Target, a lipocalin-like domain-containing protein from Flavobacteriaceae: MKKLFWSLVVLITFVSCSSDNDDSSSISNQTLTGTVEGQAFTFMGGQAFFRSSTSTEEITIYLTNEDLGCETDFFDYELTISATVPNMVGVYTDINIVTQNGNNTPFNSLGETVEITSVSATEISGKMKLNKEGSEMFAESIFEGSFTVSICE

Starting minibinder, 77 residues: MEELIKKIDEALAEGSITEEELQEIIEESKVYGKNNPKLANVVSLLEEAKEEAQKEPTPAVLYQIKYLLEVIMRGLQ

Here is the predicted structure of the unmutated complex.
């Protein structure tokens, strides 16, 4: 049996620490803008999902440069930034930020920071930053700023 | 179709997947991709990621599998 692991939750997270991290990130409060996969990007819309109706501890956020929300299939987003984070206000490190241009191969940027600034039953707001300069193998993704998207379903 | 969504959801919840389970998901998802080109493209990317993981299961490749499984699950709903 060969098993592929992307999550090794070995440590008991209940212990943790001063969870009153009021640290705000140094990420800009302005609307998220920059470059995604070599294309100009200004946050205009997106959506967020829980993995299931019974698993709401984490939420996956999809951002796009089009004014689209829950009624649009995110497969149709032209440029996408996504991240999965706890469904709670806080600053999270070690986040995988995924960027994708259309139907091209997604790129994973490990170890990034996402801040969640507010959460309600219907919306989630935050800030994120990525500084991944391009190379011969991939186009650059350099962006920073704030977003608010509807929580769908 | 609901059985396929459940298989994907269980793998995502566990944080891991066997190669056999991943191959089953790929083959079943191809059925639904016949009339959905974007889903078919995602399944093709997942198949490529599985092949890369068989050579070397780097963190980036494993997170790619996770991401593509999430996208497929959303596309089936």
């Amino acid at each position: 049996m060969k098993k592929l692991f992307w999550s090794l939750v070995v440590l008991i997270t209940f212990v943790s620490c001063s969870s009153d991290n009021d640290d705000s990130s140094s990420i800009s409060n302005q609307t998220l803008t920059g470059t995604v996969e070599g294309q100009a990007f200004t946050f205009m819309g997106g959506q967020a999902f829980f993995r299931s109706s019974t698993s709401t501890e984490e939420i996956t956020i999809y951002l796009t440069n089009e004014d689209l929300g829950c009624e649009t299939d995110f497969f149709d987003y032209e440029l996408t930034i996504s991240a999965t984070v706890p469904n709670m206000v806080g600053v999270y490190t070690d986040i995988n930020i995924v960027t994708q241009n259309g139907n091209n191969t997604p790129f994973n940027s490990l170890g990034e920071t996402v801040e969640i600034t507010s959460v309600s039953a219907t919306e989630i707001s935050g800030k994120m930053k990525l500084n991944k300069e391009g190379s011969e193998m991939f186009a650059e993704s350099i962006f920073e700023g704030s977003f608010t998207v509807s929580i769908c379903e | 179709m609901e059985e396929l969504i459940k298989k994907i959801d269980e793998a995502l919840a566990e944080g891991s997947i066997t190669e056999e389970e991943l191959q089953e998901i790929i083959e079943e998802s191809k059925v639904y991709g016949k009339n959905n080109p974007k889903l078919a493209n995602v399944v093709s990317l997942l198949e490529e990621a599985k092949e890369e993981a068989q050579k070397e299961p780097t963190p980036a490749v494993l997170y790619q599998i996770k991401y593509l499984l999430e996208v497929i699950m959303r596309g089936l709903q």

The site had several parts. The binder's short strand paired with the target's N-terminal segment, K2 to S7. Helix 4 lay across target W6, F49, F74 and P106, helix 3 reached target F75 and N103, and helix 1 met target R51. All structures were computed, and every verdict on binding was a prediction from a modelled interface score, not a measurement.

Each step mutated the parent, meaning the best design so far. Residues belong to the binder unless marked as the target's.

## Step 1: Positions 12, 39 and 74

L12→M + L39→Y + R74→Q was far inferior by the score. In helix 4, Q74 still rested against target F49 and F74 but lacked arginine's hydrogen bond to the target F50 backbone, a plausible cost. M12 shifted from target R51 to target W6, and Y39 made fuller contact with target F75. The starting design remained the parent.

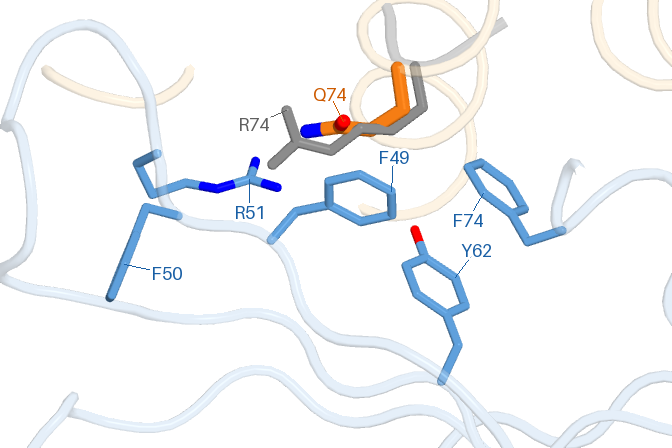
R74→Q, with the old side chain gray, the new one orange, and target residues including F49, F50 and F74 blue. The close-ups each come from a single predicted structure, whose polar contacts are dashed; the description keeps to bonds found in a majority of the models.

## Step 2: Positions 9 and 38

With D9→L + K38→R, the modelled interaction got much weaker, and neither was kept. Uncharged L9 touched target S52 but gave up the salt bridge to target R51. R38 retained the salt bridge to target D76 while losing the hydrogen bond to the target F75 backbone. R74 also lost its bond to target F50.

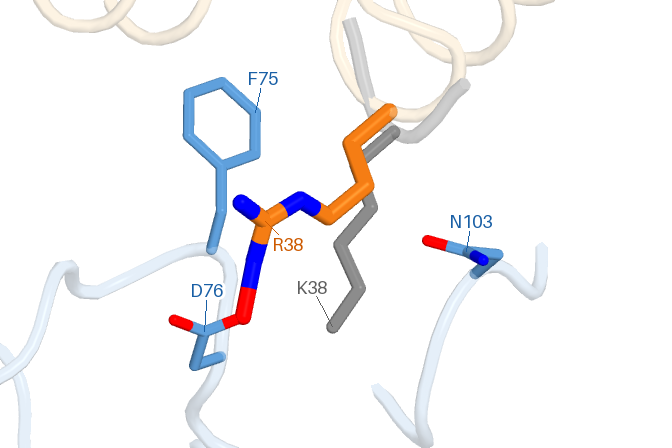
K38→R beside target F75, D76 and N103.

## Step 3: Positions 63, 64 and 66

Y63→D + Q64→N + K66→A was predicted to stabilize the complex greatly, and became the parent. These helix 4 side chains all shrank yet kept partners: D63 met target N96 and L110, N64 hydrogen-bonded to target N108 while releasing target P106, and A66 lay against target W6. D9 traded its salt bridge for hydrogen bonds to target S53. Smaller residues may have seated the helix better, but no mutation was isolated.

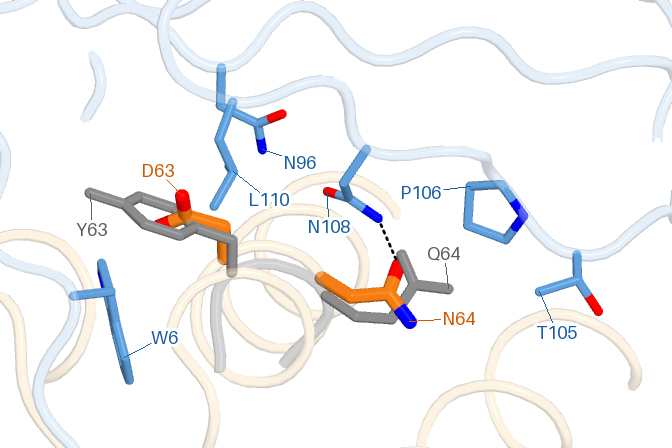
Y63→D + Q64→N near target N96, P106, N108 and L110.

## Step 4: Positions 42 and 50

V42→T + K50→Y was superior by the score and was carried forward. In helix 3, K50 had lacked a lasting partner, whereas Y50 packed against target L4, a natural match for an aromatic ring. T42, like valine, only grazed target F75. K38 gained a hydrogen bond to the target Y77 backbone, and V71 regained target F75, so the benefit may have had several sources.

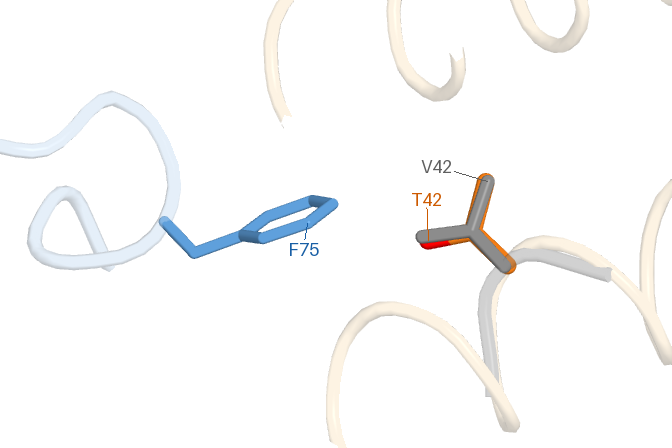
V42→T beside target F75.

## Step 5: Positions 16 and 74

S16→D + R74→K was predicted to destabilize the complex and was dropped. On the strand, D16 formed a salt bridge with target K3, but E14 lost its own. K74 kept the aromatic contacts without bonding to the target F50 backbone, suggesting that positive charge alone could not replace arginine.

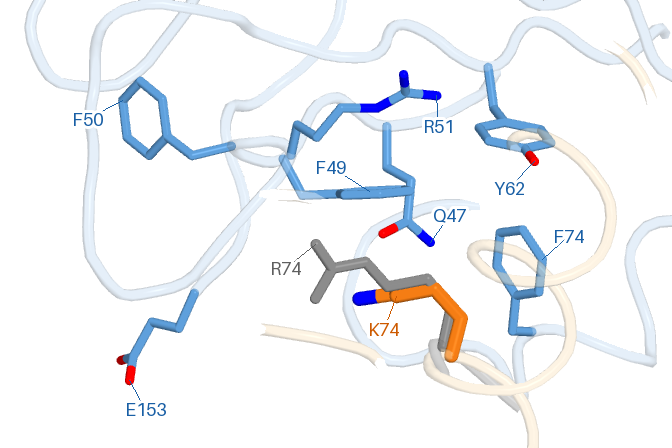
R74→K near target F49, F50 and F74.

## Step 6: Positions 17 and 70

After I17→M + E70→F, the modelled interaction got weaker, so the parent stood. M17 preserved the strand pairing with target L4. F70 spread over target F49, R51, T60 and Y62, but sacrificed glutamate's salt bridge to target R51 and hydrogen bond to target T60. R74's backbone bond vanished too. Extra packing apparently did not repay these polar losses.

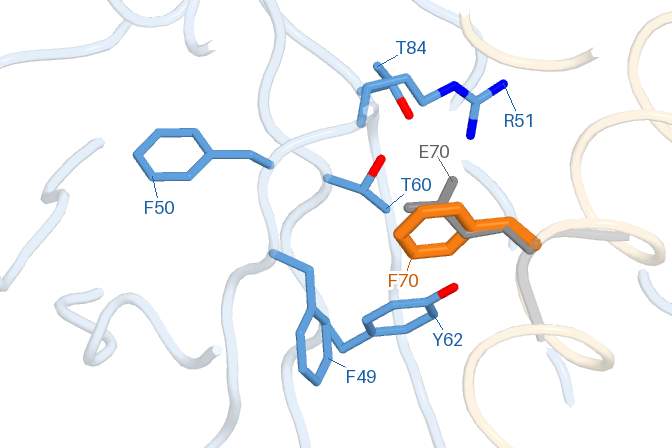
E70→F among target F49, R51, T60 and Y62.

## Step 7: Positions 16 and 67

S16→E + Y67→F scored as far inferior and was discarded. F67 still lay on target V98, Q100 and P106, but without a hydroxyl it could not hydrogen-bond to that glutamine. E16 took over the target K3 salt bridge from E14, echoing step 5. Either change could have contributed.

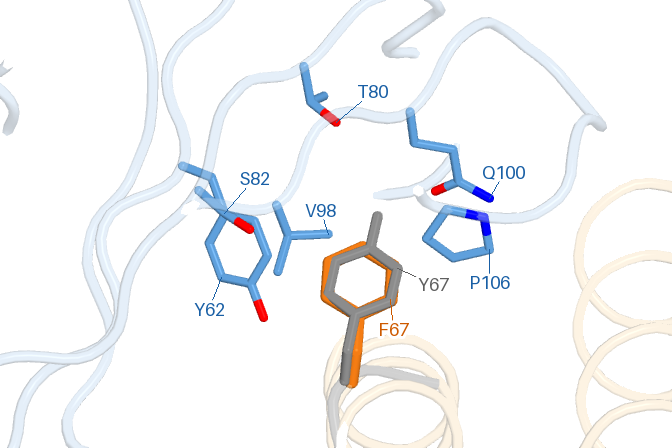
Y67→F beside target V98, Q100 and P106.

## Step 8: Positions 71 and 74

V71→Q + R74→K was predicted to destabilize the complex severely, leaving the parent in place. Q71 added a hydrogen bond to target Q100, but put a polar amide against target F74 and F75, where valine probably fitted better. Lysine again missed the target F50 backbone, and K38 lost its bond to target Y77.

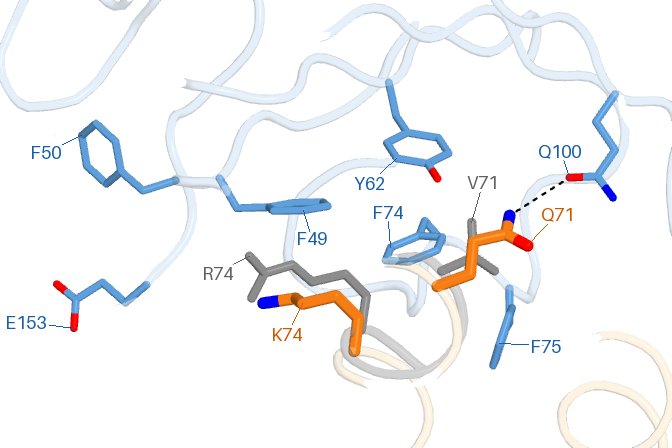
V71→Q + R74→K with target F50, F74, F75 and Q100.

## Step 9: Positions 12, 16 and 74

L12→Q + S16→W + R74→W made the modelled interaction much weaker, and none was retained. Q12 stayed against target R51, and W16 covered target K3 and F5 while E14's salt bridge disappeared. W74 kept the aromatic neighbours but not the bond to target F50, so bulk seemed a poor substitute.

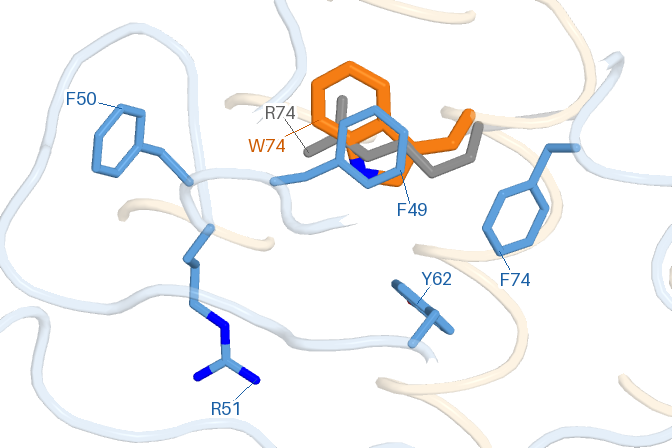
R74→W beside target F49, F50 and F74.

## Step 10: Positions 11, 18 and 74

A11→L + T18→L + R74→V was far inferior to the parent by the score and went no further. Neither leucine held a persistent contact, although T18 had touched target M1 and K3. Nearby, G15 lost its backbone pairing with target W6. V74 could not hydrogen-bond to target F50, so separate regions may have suffered.

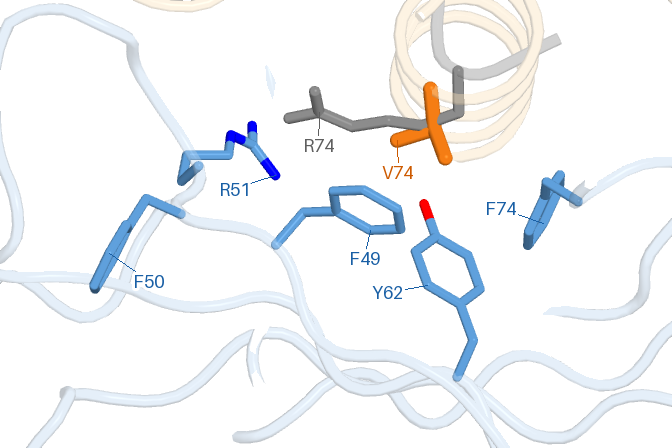
R74→V near target F49, F50 and F74.

## Step 11: Positions 19, 38 and 64

E19→Q + K38→E + N64→Q was predicted to destabilize the complex and was set aside. Reversing the charge at 38 removed a salt bridge to target E78 and hydrogen bonds to the backbone of target F75 and Y77. That acidic stretch probably disfavoured glutamate. Q19 kept its backbone pairing with target K2, and Q64 still bonded to target N108.

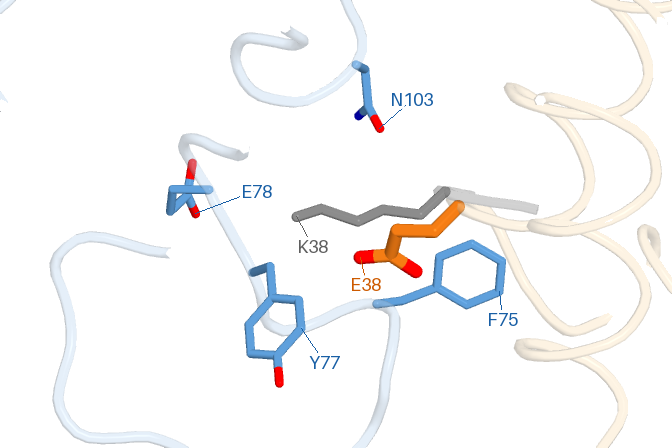
K38→E with target F75, Y77 and E78.

## Step 12: Positions 50 and 66

With Y50→V + A66→P, the modelled interaction got weaker, and the parent was unchanged. The shorter V50 no longer reached target L4, which L62 also released. P66 still touched target W6, but proline lacks a backbone amide hydrogen and may have strained helix 4.

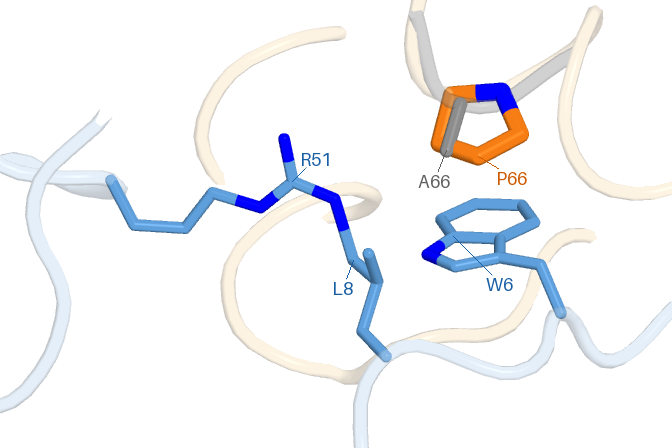
A66→P near target W6, L8 and R51.

## Step 13: Positions 41, 63 and 66

N41→H + D63→T + A66→M came out inferior by the score and was not adopted. H41 kept the bond to the target N103 backbone, and T63 rested on target N96. M66 left target W6 and merely brushed target L8 and R51. G15 and I17 lost their backbone pairing, perhaps because the longer methionine displaced the target's N-terminal segment.

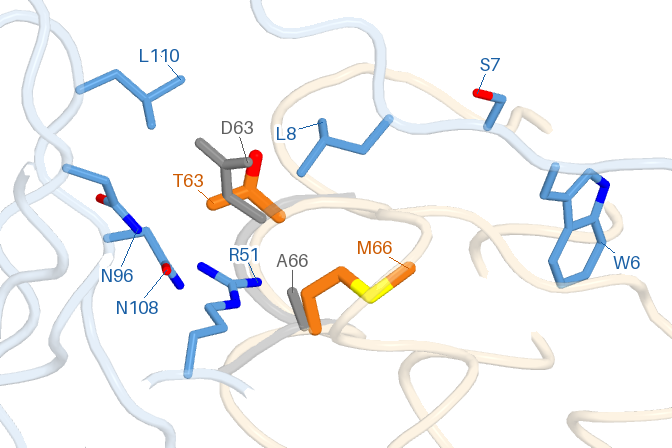
D63→T + A66→M among target W6, L8, R51 and N96.

## Step 14: Positions 13, 36 and 45

A13→T + N36→R + L45→W left the modelled interaction essentially unchanged, so the parent stayed. W45 extended leucine's contact with target T105 across target N103 to P106, and T13 hydrogen-bonded to target S52. However, N41 lost its hydrogen bonds to target N103, and R36 only skimmed target F75. Gains and losses may have cancelled.

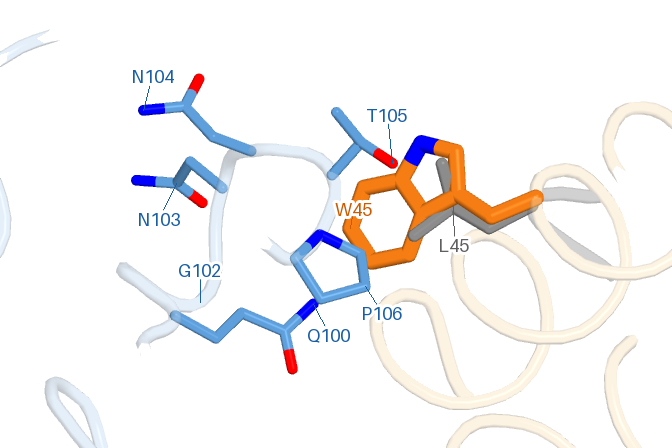
L45→W along target N103, N104, T105 and P106.

## Step 15: Positions 59 and 74

P59→V + R74→F was predicted to destabilize the complex greatly and was rejected. Position 59 remained marginal to the interface. F74 added contact with target Y62, but its ring could not supply the hydrogen bond to target F50. Packing by L12, A60 and N64 also fell away.

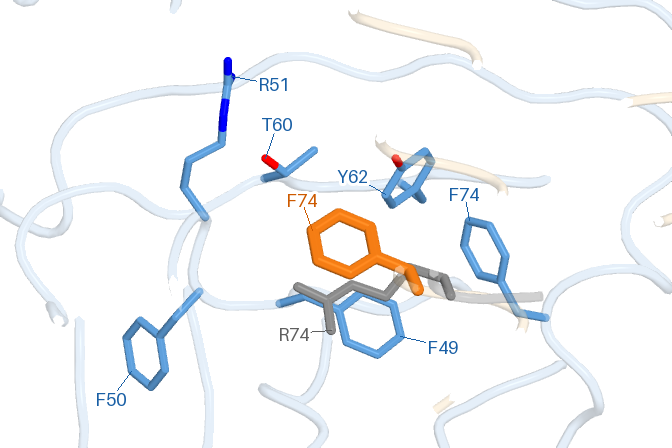
R74→F among target F49, F50, Y62 and F74.

## Step 16: Positions 36 and 45

N36→Y + L45→H was about level with the parent by the score and did not replace it. Y36 stayed on target F75. H45 hydrogen-bonded to the backbone of target N103 and N104, and R74 gained a salt bridge to target E153, while K38 lost its bond to target Y77. The contacts did not clearly explain the lack of gain.

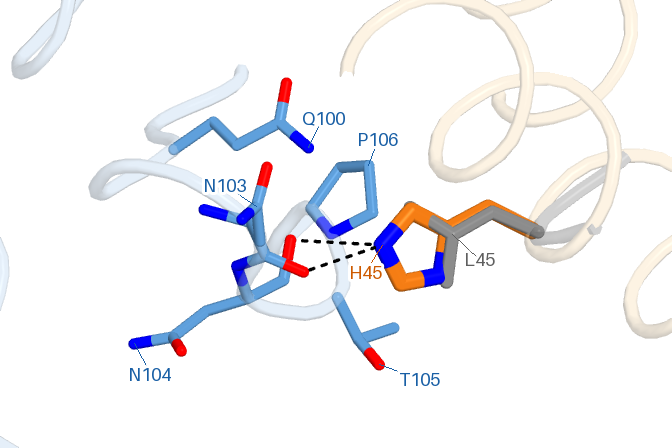
L45→H beside target N103, N104, T105 and P106.

## The resulting design

The best design came from step 4, carried V42→T + K50→Y + Y63→D + Q64→N + K66→A, and was far superior to the start by the score.

Final sequence: MEELIKKIDEALAEGSITEEELQEIIEESKVYGKNNPKLANTVSLLEEAYEEAQKEPTPAVLDNIAYLLEVIMRGLQ

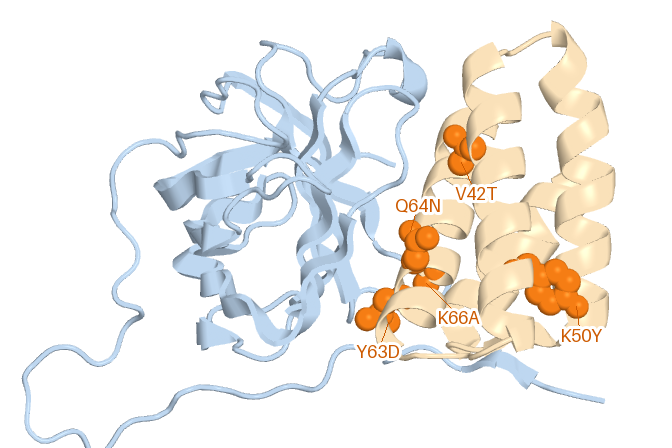
The final complex, with the target pale blue, the binder pale orange and side chains that differ from the start as orange spheres.

The predictions favoured side chains that combined packing with specific polar bonds: R74 to the target F50 backbone, Y67 to target Q100, E70 to target R51 and T60, and K38 to the target stretch from F75 to E78. Every replacement of R74 lost its bond and scored as inferior, though always alongside other mutations.

They also favoured compact D63, N64 and A66 as a group, nonpolar V71 against the target's phenylalanines, Y50 against target L4, and intact backbone pairing through G15, I17 and E19. Positions 36 and 45 tolerated larger residues without predicted benefit. On this evidence, the changes to avoid were replacing R74, placing acids at 16 or 38, putting proline or methionine at 66, and trading polar bonds at 67 or 70 for purely hydrophobic contact.